The target is HpaR, the homoprotocatechuate degradation operon regulator from Thermaceae.

Target sequence: MTSSPDPDPLRLMNAFWQLRTLLAVRFGRRVEGETGINPKDFFALMAIDSGFSYPSDLAQHFMQPTYSVSRIVEGLTSAGLIEREFDESDARRTRLSLTPKGQEKLQAAKEVWRNEIRAVLRRLPLEHQEQLIQHLETLARLSREEPEG

Starting binder sequence: SELVDLLKDEIRKLGPFADRVERVLRRLQEVPKSSDVDLVNMLIFMAIDQGEPEAFAEFLRKMFGGVEGSGEEVLERLLERAEEVIEEAERQ

None of these binders was made or assayed; all structures and effects on binding are computed predictions.

Trial 1 made the substitution S35R in the binder's third helix, where serine hydrogen-bonded to target D8. After S35R, the binder was predicted to bind much as before. Arginine formed a salt bridge with D8, probably just trading one suitable polar partner for another. The starting design remained the incumbent.

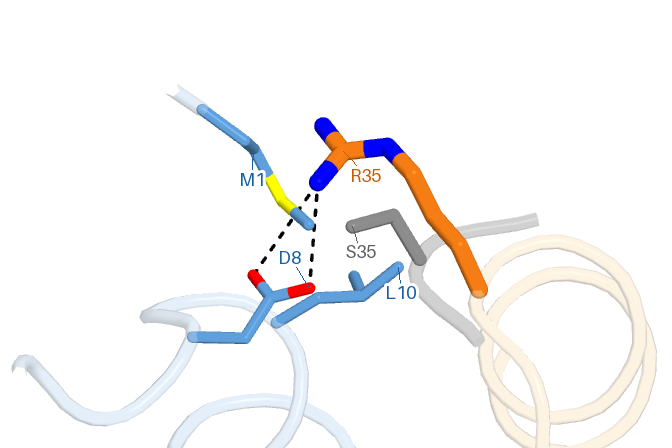
S35R near target M1, D8 and L10, with the old side chain in gray, the new one in orange and target residues in blue. Each close-up shows one of several predicted models, with close polar atoms joined by dashes; the discussion ignores those that don't recur across predictions.

Trial 2 combined D38Y in helix 3 with A55Y in helix 4. The aspartate lay against target L10, close to the like charge of D8, while the alanine only grazed target Q64, P65 and Y67. With both tyrosines installed, the design was predicted to be a far superior binder and became the incumbent. Y38 spread across target D8, L10, R11 and N14, and Y55 met target S68 and hydrogen-bonded to R71. Relief of charge repulsion and greater buried surface could both have helped, although the trial did not separate the substitutions.

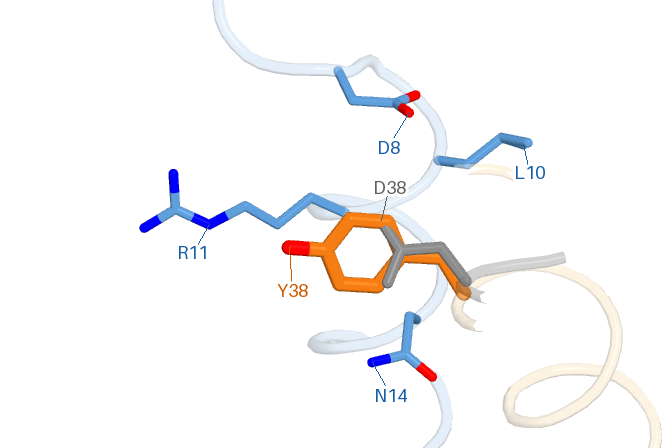
D38Y with target D8, L10, R11 and N14.

Trial 3 paired L3A with Y38K. Binder L3, in helix 1, rested on target L22, and Y38 covered the patch from D8 to N14. Versus the incumbent, this variant was expected to bind far worse, and it was discarded. A3 still reached L22. K38 formed a salt bridge with D8 and touched L10 and R11, but not N14, while binder S35 lost its hydrogen bond to D8. The new charge pair apparently could not compensate for losing the ring, shortening the leucine, or both.

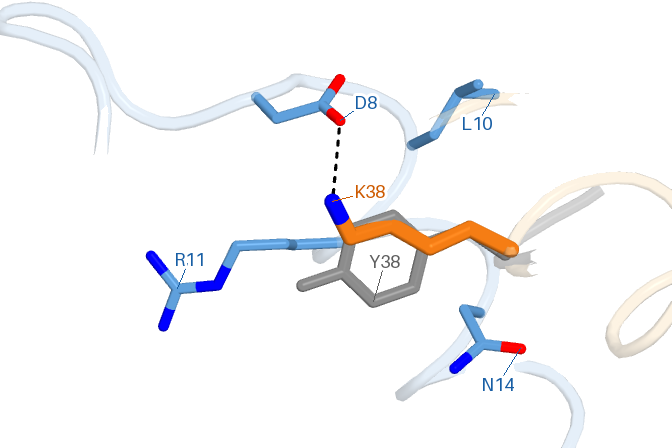
Y38K with target D8, L10, R11 and N14.

Trial 4 introduced E54K and Y55V. Binder E54 had skimmed target Y67, and Y55 had engaged S68 and R71. Engineered into the incumbent, the pair preserved predicted binding and was not retained. K54 lay against Y67, whereas V55 made only glancing contacts and had no bond to R71. Either the tyrosine contributed little or the lysine offset its loss.

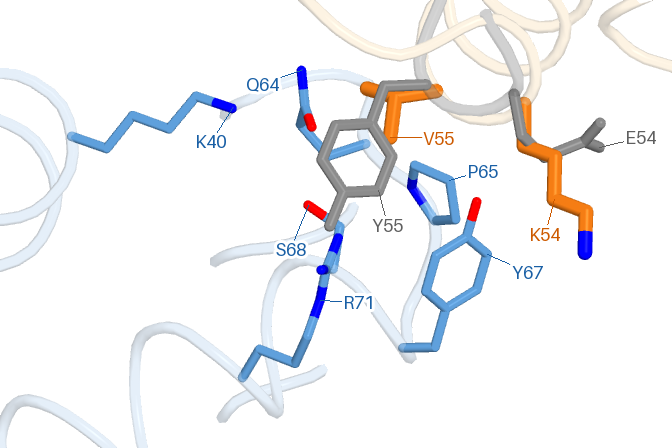
Y55V and E54K with target K40, Q64, P65, Y67, S68 and R71.

Trial 5 tested E58Y in helix 4, where glutamate touched target P65. After this substitution, the binder was predicted to bind more tightly, and it became the incumbent. The tyrosine extended over target M63, Q64 and P65. A broad ring probably suited this uncharged loop better than a carboxylate, since methionine and proline offer nonpolar surface to bury.

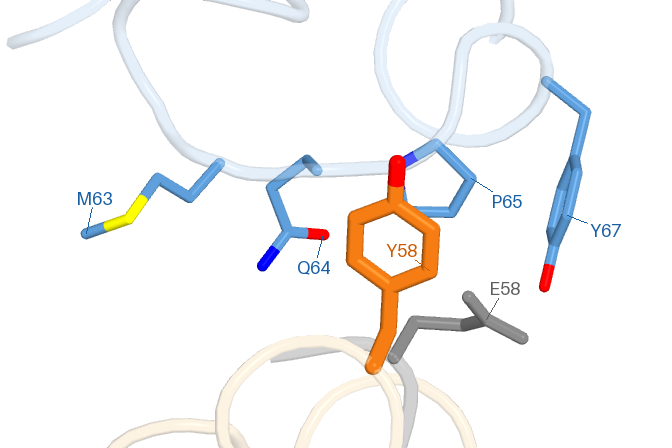
E58Y with target M63, Q64, P65 and Y67.

Trial 6 made D5S in helix 1, replacing an aspartate that scarcely reached target R29. With serine installed, the design was modelled as an equivalent binder. Serine was just as remote from R29, suggesting that the position was too peripheral to matter. D5 was kept.

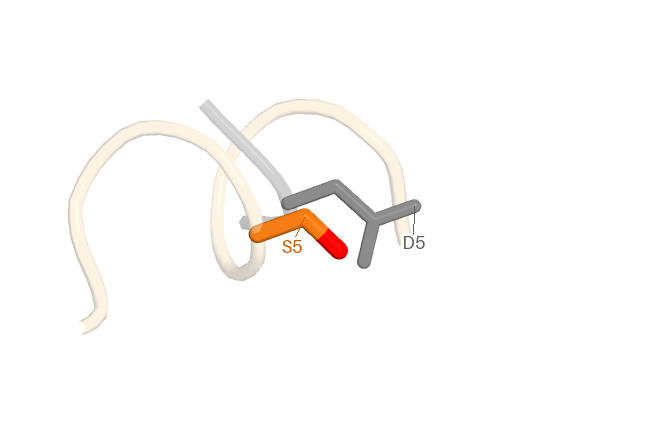
The D5S site, with no target residue near enough to be drawn.

Trial 7 combined F45Y and F59W. Binder F45, in helix 3, sat against target W17, Q18 and T21, and F59, in helix 4, touched target W17 and M63. Versus the incumbent, the variant was predicted to bind worse and was rejected. Y45 kept the same partners, but W59 lost M63, and binder L7 shifted from target L22 to T21. The space around W17 may have accommodated the added hydroxyl or the larger ring poorly; neither was tested alone.

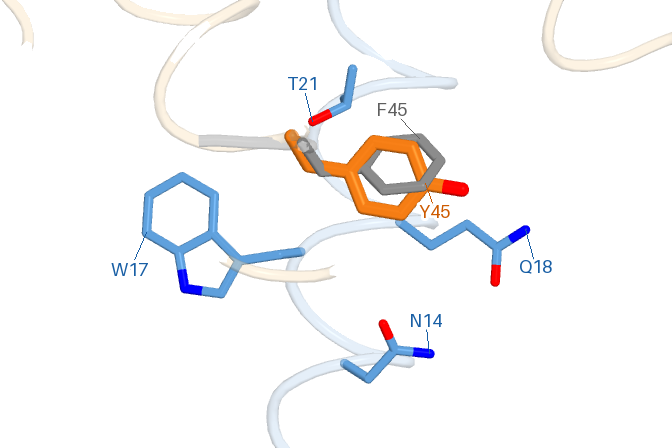
F45Y with target N14, W17, Q18 and T21.

Trial 8 joined D5S to M46Q. Binder D5 lay at the fringe near target R29, and M46, in helix 3, pressed against target W17. Engineered into the incumbent, these substitutions greatly loosened predicted binding and were dropped. Q46 hydrogen-bonded to W17 and R20, but binder F59 lost contact with W17, and M42 lost a backbone hydrogen bond to target N14. Because D5S alone had been neutral, M46Q was the likely cause. An amide must shed water to be buried, and its new bonds probably could not replace methionine's nonpolar fit against tryptophan.

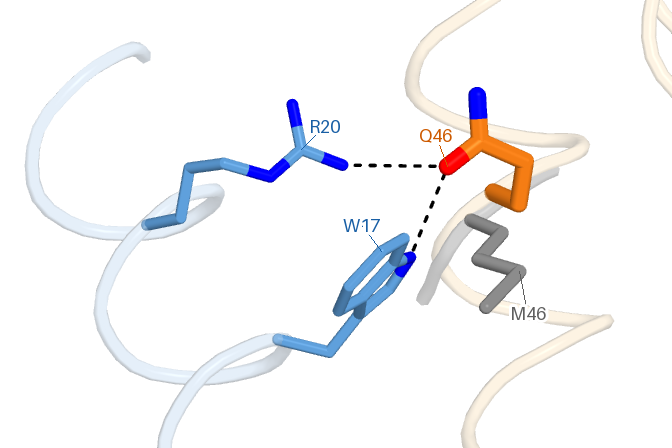
M46Q with target W17 and R20.

Trial 9 placed L6F and E10A in helix 1. Binder L6 made a backbone hydrogen bond to target R29, and E10 leaned on target V25. After these substitutions, the binder was expected to bind more tightly, and both were carried forward. F6 kept the hydrogen bond and nestled against target L22, V25, R26 and R29, while A10 only brushed V25. Elsewhere, binder I48 gained contact with target T21. The ring plausibly covered a hydrophobic patch, though removing a charge beside V25 may also have helped.

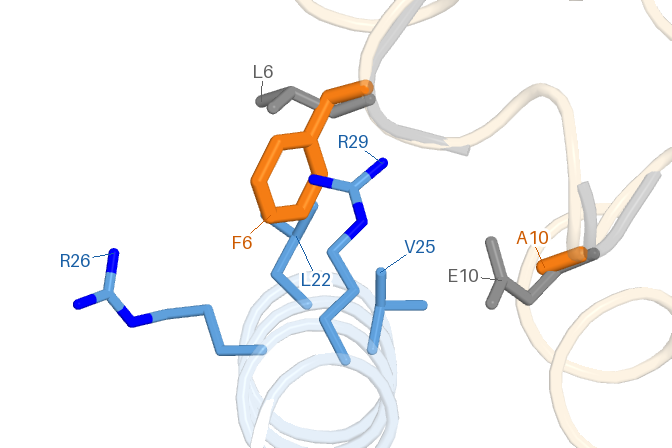
L6F and E10A with target L22, V25, R26 and R29.

Trial 10 combined Y38W and D49H. Binder Y38 spanned target D8, L10, R11 and N14, while D49 touched target W17 and formed a salt bridge with R20. With this pair installed, the design was predicted to be an equivalent binder, so the incumbent stood. W38 covered the same residues as tyrosine, and H49 lay against W17, R20 and T21 without the salt bridge. Position 38 seemed to accept either large ring, and packing at 49 may have replaced the charge pair, although opposing effects could have cancelled.

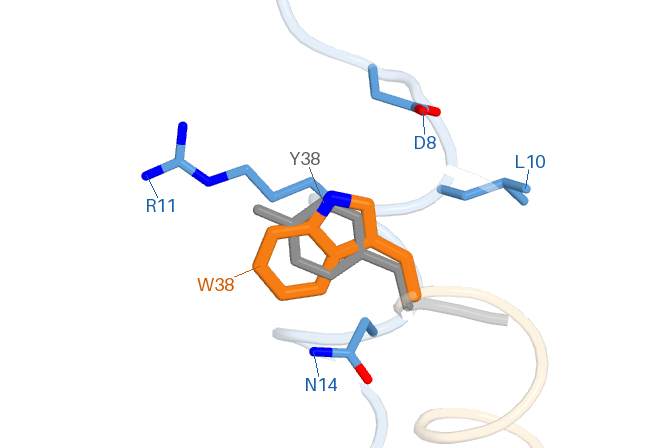
Y38W with target D8, L10, R11 and N14.

Trial 11 made L7V, shortening a side chain that rested on target L22. Versus the incumbent, the variant was computed to bind about equally well and was not adopted. Valine only skimmed L22 and V25. Binder N41 gained a hydrogen bond to target Q18, while F45 lost contact with W17. With F6 already covering L22, the longer side chain was perhaps dispensable.

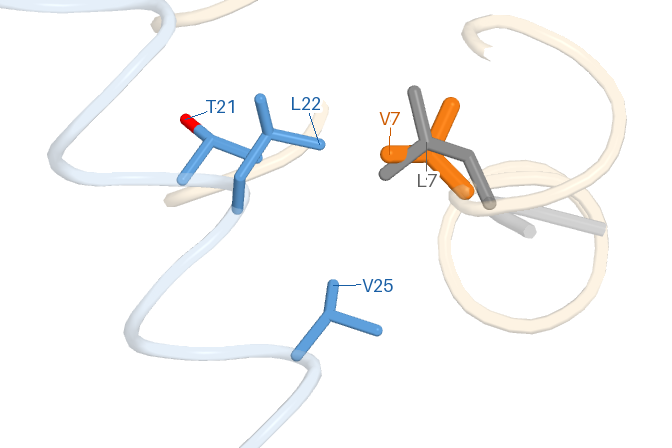
L7V with target T21, L22 and V25.

Trial 12 introduced I48V and D49E in helix 3. Binder I48 contacted target T21, and D49 touched W17 and paired with R20. Engineered into the incumbent, the substitutions loosened predicted binding and were set aside. V48 hardly reached T21. E49 kept the salt bridge but left W17, as did binder F45. Although both substitutions were conservative, together they appeared to erode the packing around W17 and T21.

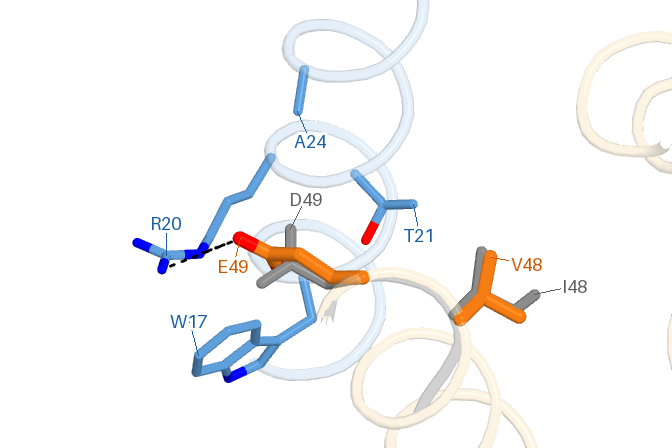
D49E and I48V with target W17, R20, T21 and A24.

Trial 13 paired S34N with F45L. Binder S34, in a loop, grazed target D8, while F45 lay against W17, Q18 and T21 and made a backbone hydrogen bond to T21. After these substitutions, the binder was predicted to bind more loosely, and the incumbent was kept. N34 remained marginal, but L45 retained only Q18, and binder I48 lost T21. Leucine probably filled the ring's space poorly, although an effect of S34N could not be excluded.

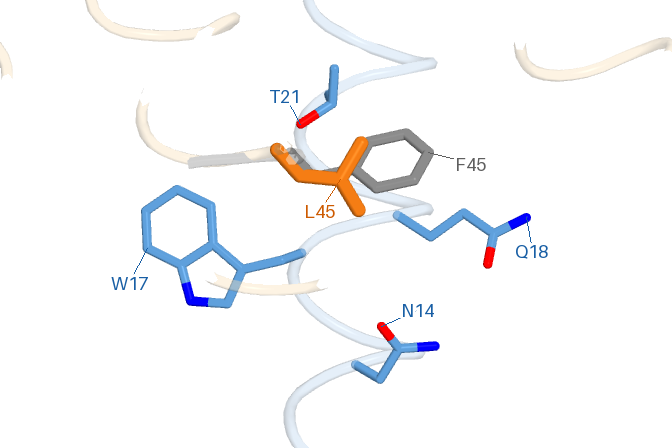
F45L with target N14, W17, Q18 and T21.

Trial 14 tested Y55F. The tyrosine touched target Q64 and S68 and hydrogen-bonded to R71. With phenylalanine installed, the design was modelled as an equivalent binder, and Y55 stayed. F55 lay along target Q64, P65, Y67 and S68 without bonding to R71. As in trial 4, that hydrogen bond appeared dispensable, perhaps because other packing replaced it.

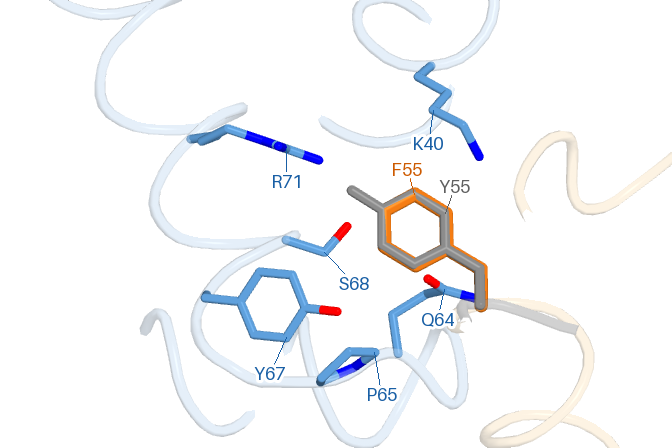
Y55F with target K40, Q64, P65, Y67, S68 and R71.

Trial 15 made S35V, replacing the serine that hydrogen-bonded to target D8. Versus the incumbent, this variant was expected to bind worse and was rejected. V35 and binder L39 touched target L10, but the bond to D8 disappeared, and binder N41 and M42 no longer packed against target N14. Since arginine had been tolerated here, the position probably needed a side chain able to donate a hydrogen bond to D8.

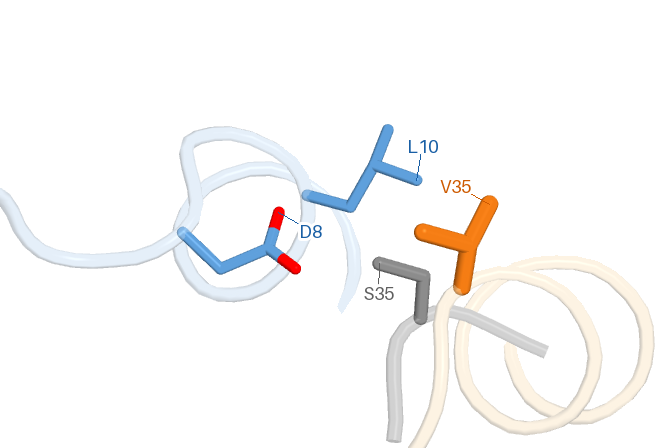
S35V with target D8 and L10.

The best design overall came from trial 9. It carried L6F, E10A, D38Y, A55Y and E58Y and was predicted to bind far better than the starting design, with a confidently modelled interface.

Final binder sequence: SELVDFLKDAIRKLGPFADRVERVLRRLQEVPKSSDVYLVNMLIFMAIDQGEPEYFAYFLRKMFGGVEGSGEEVLERLLERAEEVIEEAERQ

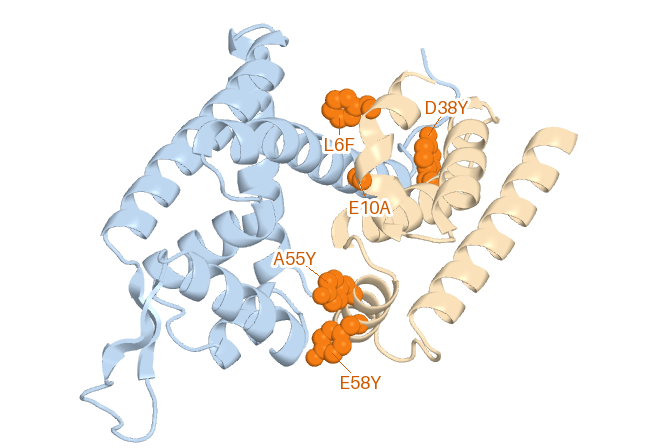
The final complex, with the target in pale blue, the binder in pale orange and side chains that differ from the start as orange spheres.

For this target, the predictions favored a nonpolar core around W17 and T21, supplied by binder M42, F45, M46, I48 and F59. Around that core, they favored aromatic side chains: tyrosine or tryptophan at binder position 38 over target D8, L10, R11 and N14, tyrosine at 58 against the target's M63–P65 loop, and phenylalanine at 6, tested together with alanine at 10, over target L22 and V25. Binder position 35 preferred a polar partner for D8, whereas 5, 7 and 55 tolerated the replacements tried.

The predictions argued against glutamine at binder position 46 and valine at 35. They also disfavored, though only in paired substitutions, charged residues at 38, a shorter side chain at 3, and resizing at 45, 48, 49 or 59, apart from histidine at 49. Broad, well-fitted packing generally served predicted binding better than an added salt bridge or hydrogen bond.